Point mutations in a minibinder against an Agenet domain-containing protein

The starting design was an 89-residue minibinder, modelled with its third and fourth strands and several loops resting against the strands and loops of an Agenet domain-containing protein from rosids. Every structure here was predicted and every binding outcome inferred from those predictions; nothing was measured.

The target sequence: MEMEEYNERALVEVANDEDGPNRAWYAAIIVTPVGNKRYLIQYTTMRTDDNSGFFGKVMDTLHIRPRPPDIEVPDQFVMLDQVDAFYKGGWWKGVIIKVLSDDSKYHVYLATHEEMEFKHSELRLHQDWIDGKWTKPSPGMVGLGGSDSRSYLPLFDILLLAGD

The starting binder: MTQLEVFNMVSDLLEERLPDYAHILDKENSVISVSPIEYPNSPLVVLVYDEDEDALRVFDANGLKIGEFKNVTEEKYYEGIEVAVKELQ

Structure prediction before any mutation:
Amino acid sequence: MEMEEYNERALVEVANDEDGPNRAWYAAIIVTPVGNKRYLIQYTTMRTDDNSGFFGKVMDTLHIRPRPPDIEVPDQFVMLDQVDAFYKGGWWKGVIIKVLSDDSKYHVYLATHEEMEFKHSELRLHQDWIDGKWTKPSPGMVGLGGSDSRSYLPLFDILLLAGD
Amino acid sequence: MTQLEVFNMVSDLLEERLPDYAHILDKENSVISVSPIEYPNSPLVVLVYDEDEDALRVFDANGLKIGEFKNVTEEKYYEGIEVAVKELQ
Repeated sequence: MEMEEYNERALVEVANDEDGPNRAWYAAIIVTPVGNKRYLIQYTTMRTDDNSGFFGKVMDTLHIRPRPPDIEVPDQFVMLDQVDAFYKGGWWKGVIIKVLSDDSKYHVYLATHEEMEFKHSELRLHQDWIDGKWTKPSPGMVGLGGSDSRSYLPLFDILLLAGD
Repeated sequence: MTQLEVFNMVSDLLEERLPDYAHILDKENSVISVSPIEYPNSPLVVLVYDEDEDALRVFDANGLKIGEFKNVTEEKYYEGIEVAVKELQ
């Protein structure tokens, strides 16, 4: 396992174990190291009404990853694209299971086993953070949930949902 | 002083100097958050004691470092407390 080191003010994403094995990733900034492979982070998607403080938490490096690279986003997503959907302040892994081209909207099957509708602007292409590197998702198994292989769903189960 | 004794001394002195604020102590990570009483989860200043470097770091409400003091076990923690107090005045 590679040791990740983050500079103060680095843009990162953080995961919360309370979301279960199919955890979302939340945008954050590194505030400072607190020792023992842990960092104080500040969430960037939440602000107080009076802007008087920050919402922060201490997290270990297993729950921190760099902000994903900006990659070219297609004008339209297609069936079975692996995406992250922005929902409740975080990015949740999912798969496109229906394209509503007239409205630039999509039905996404989330790793939480919920089907929800999202606008194009609420989606991004999914990328995997594995062993300190960003990699493309495996096309043979559609990954729903965390980065480990045990969270993956077989394509057959996803096609059953799309055959609605 | 031990690192736990430093943390406890800092937290006690800070509560004495800022009694009208909410203080949230994370003893396991040596983090102190000082917030308005009505918004305890919205810190105005955060203090972090780094045991590995024997350093007390102070951050403002925007998460920006406004003070860093080393050799804290040699009684340098008073300077960090003053920075935190001045930030809230």

On the binder's strands, V46 lay against target F54, V48 against target T32 and V34, and F59 against target V31 and T32, while R57 hydrogen bonded to T32. In the binder's loops, N29 hydrogen bonded to target R38 and touched target V58, and P43 made a backbone-to-backbone hydrogen bond with target F54. Binder G63 and L64 both met target R9, and binder K65 formed a salt bridge with target E8. Each mutant was made from, and compared with, the best design so far, called the incumbent.

After R57->N, in the binder's fourth strand, predicted binding stayed about as before. The arginine had hydrogen bonded to target T32, which the shorter asparagine hardly reached. Elsewhere, binder S42 gained a hydrogen bond to target T48, possibly offsetting the loss. The starting design remained the incumbent.

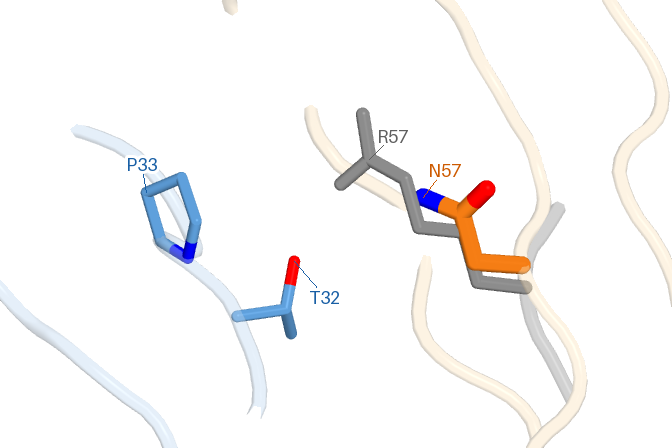
R57->N beside target T32 and P33, with the old side chain in gray, the new one in orange and target residues in blue. In every panel, a dashed line is a polar contact in that particular model; the text counts only contacts that most of the models share.

With the loop mutation E28->I, the binder was expected to bind about equally well, and the incumbent stood. The glutamate had only grazed target R38, so there may have been little to lose. The mutant could not be placed reliably on the target, however, leaving the isoleucine's contacts unknown.

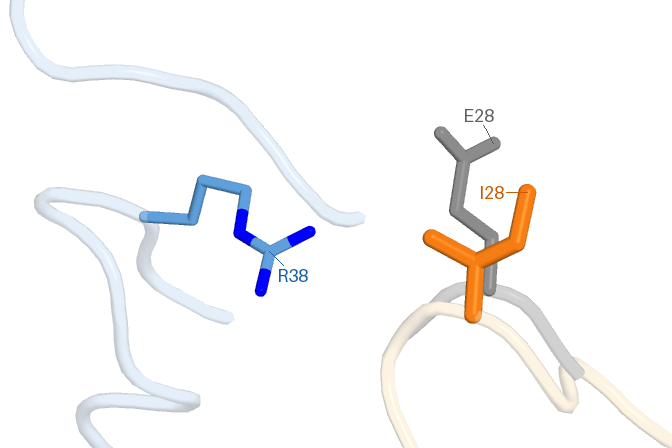
E28->I, shown with target R38.

N29->L, applied to the next loop position, yielded a looser predicted binder and was dropped. The asparagine had hydrogen bonded to target R38 while resting on target V58. Leucine is similar in size but has no side-chain oxygen to offer an arginine. That is a plausible cause, though the mutant's pose was too uncertain to confirm it.

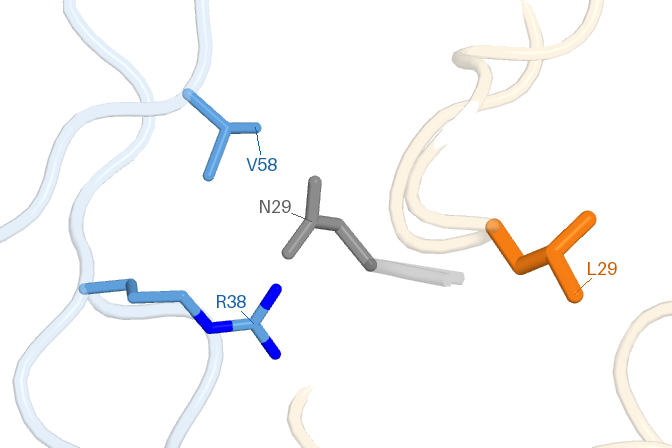
N29->L, shown with target R38 and V58.

After R57->M, the binder was predicted to bind more loosely, so the arginine stayed. Methionine keeps much of arginine's length but lacks the polar end suited to target T32. No dependable pose emerged for this mutant. Since asparagine had been tolerated with almost no T32 contact, losing that hydrogen bond was probably not the whole explanation.

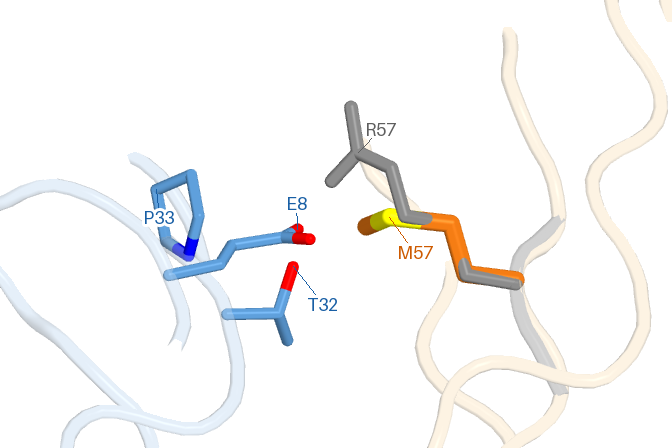
R57->M laid onto the earlier design's pose, with target E8, T32 and P33.

With G63->Y in a binder loop, the design was expected to bind the target far better. Glycine had offered only a backbone hydrogen bond to target R9. Tyrosine kept that bond and laid its ring against target V31, L40, Q42 and G56, so the gain probably came from covering a largely nonpolar patch of strand surface that glycine could not reach. Binder S42 also picked up contact with target T48 and a hydrogen bond to target D50. This mutant became the incumbent.

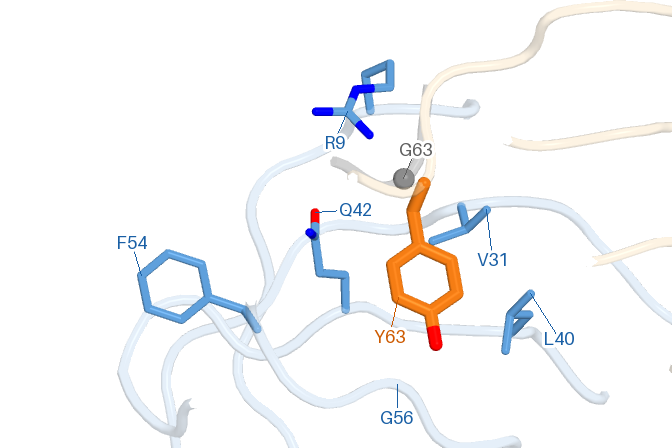
G63->Y among target R9, V31, L40, Q42, F54 and G56.

D50->I, applied to the binder's third strand, yielded a design predicted to be about equivalent to the new incumbent, and was not kept. The aspartate had only brushed target P33, and isoleucine only brushed target T32 and P33. The added hydrophobic surface apparently found little to bury itself against.

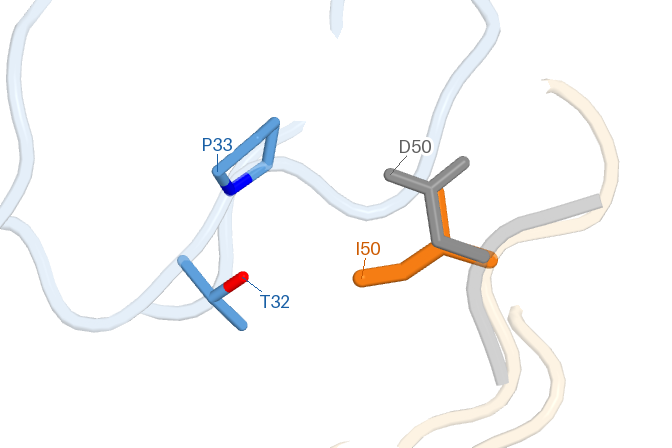
Binder D50->I beside target T32 and P33.

After Y63->S, predicted binding was looser. Serine retained the backbone hydrogen bond to target R9 and the contact with target V31, and it hydrogen bonded to target Q42, but the packing against target L40, Q42 and G56 was gone. Taken with the glycine result, this suggested that broad coverage mattered more here than an extra polar bond. The tyrosine stayed.

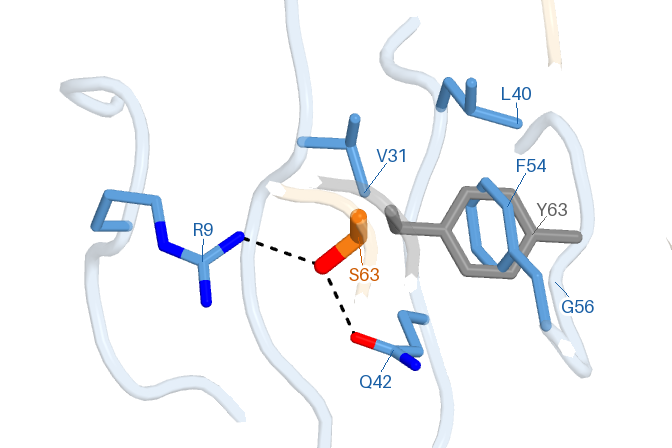
Y63->S among target R9, V31, L40, Q42, F54 and G56.

With F59->S in the fourth strand, the binder was expected to bind worse. The phenylalanine had covered target V31 and T32, whereas serine scarcely reached V31. Binder D50 and D52 gained contacts with target V34 and G35 respectively, but these apparently could not replace an aromatic ring on the target's strand. F59 was retained.

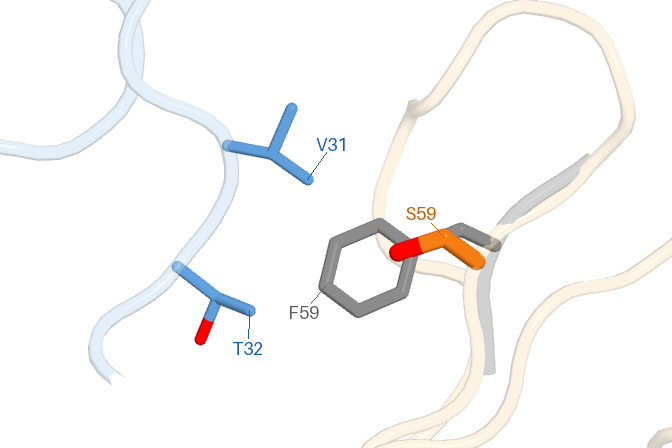
F59->S beside target V31 and T32.

R57->H, applied to the incumbent, yielded a looser binder in the prediction and was set aside. Histidine lost the hydrogen bond to target T32 and kept only a glancing contact. Asparagine had done the same without penalty, though in the starting design, so these contacts did not explain the difference.

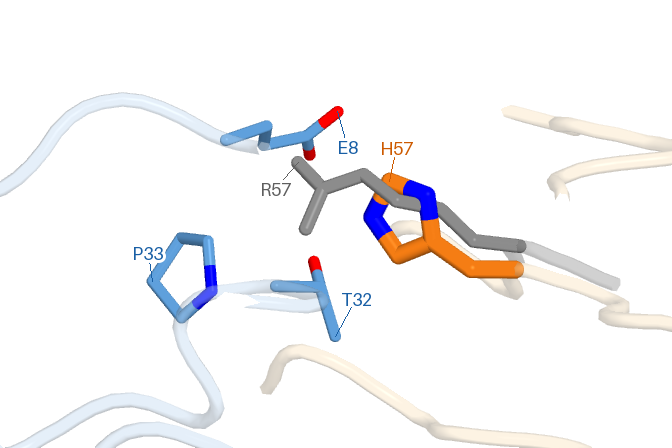
R57->H, shown with target E8, T32 and P33.

After the loop mutation L64->D, the binder was computed to bind more loosely, and the leucine stayed. Leucine in the incumbent and aspartate in the mutant both made only marginal contact with target R9, but neighbouring binder Y63 lost its backbone hydrogen bond to that arginine. A negative charge near an arginine can look attractive, yet here it may have unsettled the loop that presented the tyrosine.

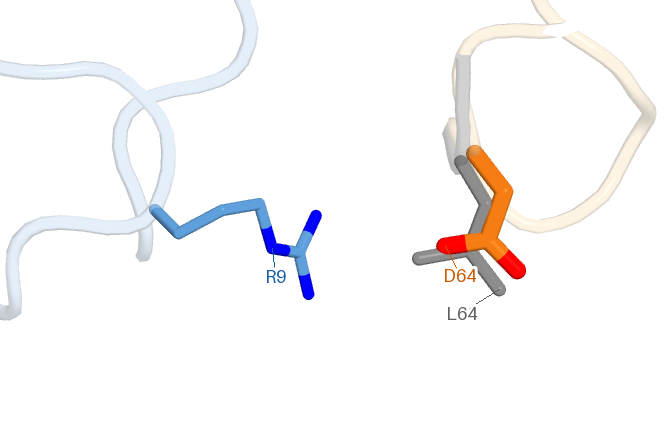
L64->D beside target R9.

With Y39->F in another loop, the binder was expected to bind about equally well. Both rings rested against target D50, which suggested that the tyrosine hydroxyl added little. The incumbent was unchanged.

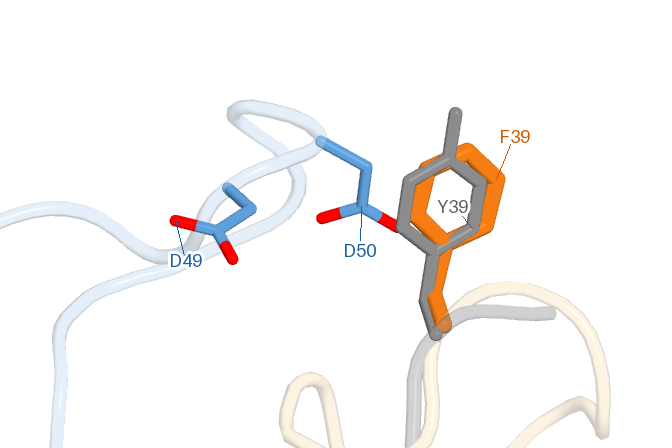
Y39->F, shown with target D49 and D50.

N62->Q, applied to the loop residue just before binder Y63, yielded a predicted match for the incumbent and was not carried forward. Both residues hydrogen bonded to target Q42 through their backbone, which is probably why lengthening the side chain made little difference.

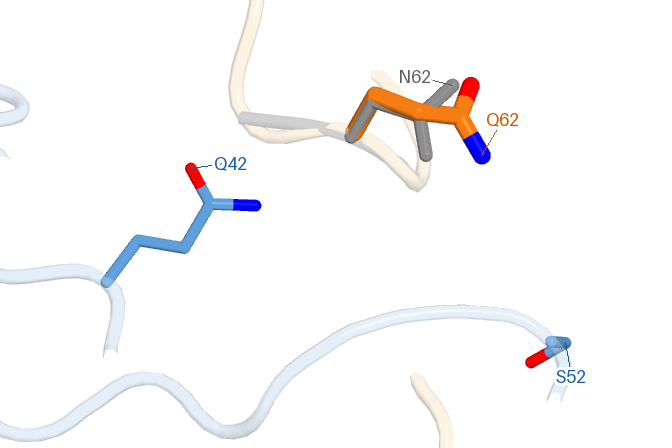
N62->Q, shown with target Q42 and S52.

After E28->L, modelled binding was much as before. Where glutamate had only skimmed target R38, the leucine made a backbone hydrogen bond to it, with no evident net benefit. As with isoleucine, a hydrophobic side chain seemed to offer no advantage at this loop position, and the glutamate stayed.

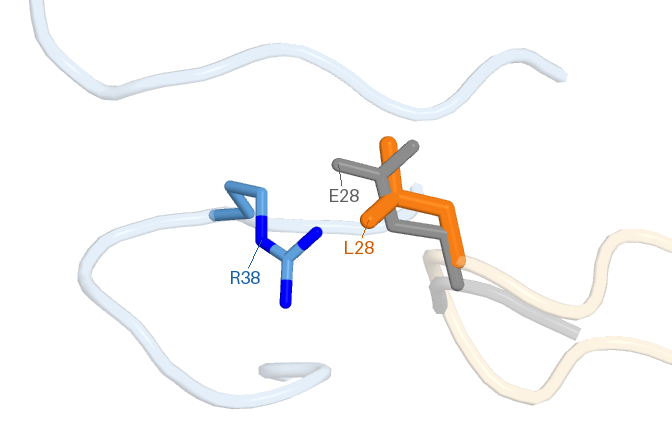
E28->L beside target R38.

With Y39->S, the binder was again expected to bind about as well as the incumbent, which kept its place. Serine gave up most of the ring's contact with target D50. Alongside the phenylalanine mutant, this implied that a ring against that charged loop residue was worth little, so a visible contact need not be an important one.

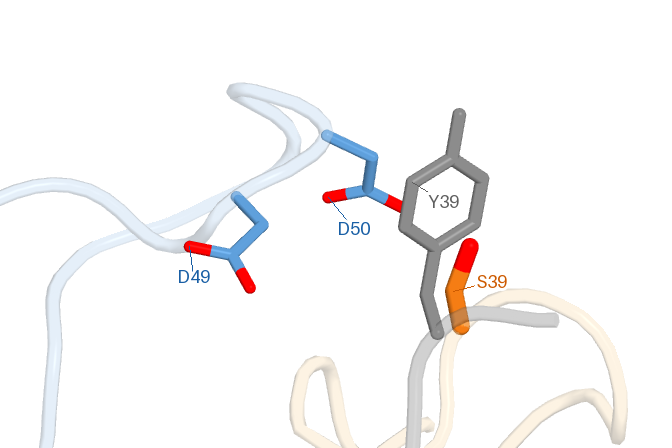
Y39->S, shown with target D49 and D50.

D50->N, applied to the binder's third strand, yielded a tighter predicted binder. Aspartate had made only slight contact with target P33, whereas asparagine hydrogen bonded to its backbone. A proline's backbone offers a carbonyl but no NH, so its partner must be a donor. Asparagine's side chain is one, unlike those of aspartate and isoleucine, which could explain how all three fared. Binder R57 lost its hydrogen bond to target T32, but the mutant still became the incumbent.

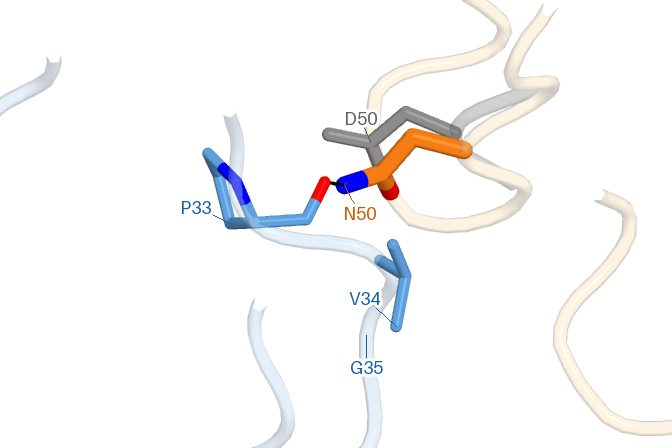
Binder D50->N beside target P33, V34 and G35.

After E51->G, in the adjoining loop, the binder was predicted to bind tighter again, and the mutation was kept. Neither glutamate nor glycine had any consistent contact with the target, so the contacts did not explain the gain. Glycine may have eased the turn beside binder N50, or removing a negative charge may have helped, but both ideas are conjecture.

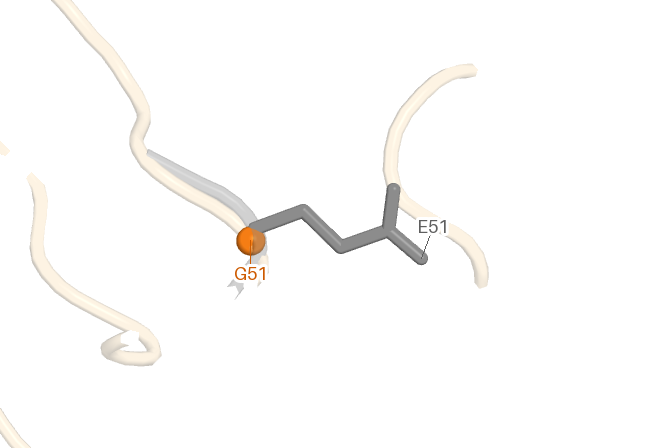
E51->G, with no target residue close enough to be drawn.

The best design of the series carried G63->Y, D50->N and E51->G. It was predicted to bind far better than the start, and its interface was modelled with confidence.

Its sequence: MTQLEVFNMVSDLLEERLPDYAHILDKENSVISVSPIEYPNSPLVVLVYNGDEDALRVFDANYLKIGEFKNVTEEKYYEGIEVAVKELQ

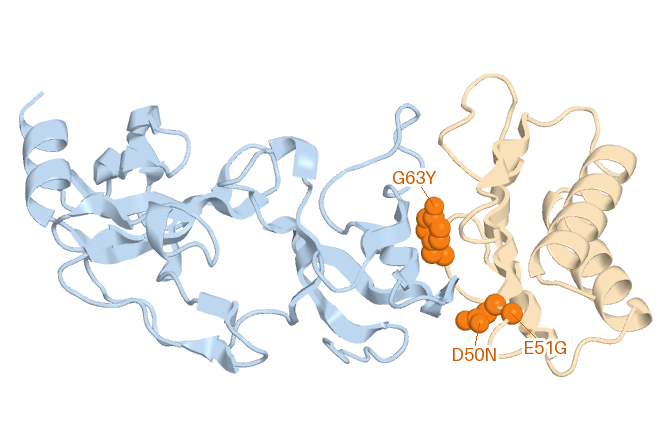
The whole final complex, with the target in pale blue, the binder in pale orange and side chains that differ from the start as orange spheres.

Overall, the predictions favored aromatic side chains over the target's strand surface around V31: tyrosine at binder position 63, reaching target L40, Q42 and G56, and phenylalanine at 59, covering target V31 and T32. In the final model, that tyrosine also hydrogen bonded to the backbone of target G56. Around this core they favored well-matched polar groups, with binder N29 bonding to target R38 and binder N50 to the backbone of target P33. Leucine at binder 64 and glycine at 51 were preferred too, perhaps for loop shape. Binder positions 28, 39 and 62 tolerated the mutations tried, even though E28 formed a salt bridge with target R38 in the final model. The bridge from binder K65 to target E8 was also present but was never tested.

The choices to avoid, by these predictions, were small residues at binder 59 or 63, leucine at 29, aspartate at 64, and methionine or histidine at 57. Added hydrophobic bulk was favored where it covered the target's nonpolar patch, and brought no predicted gain at the edges where it was tried.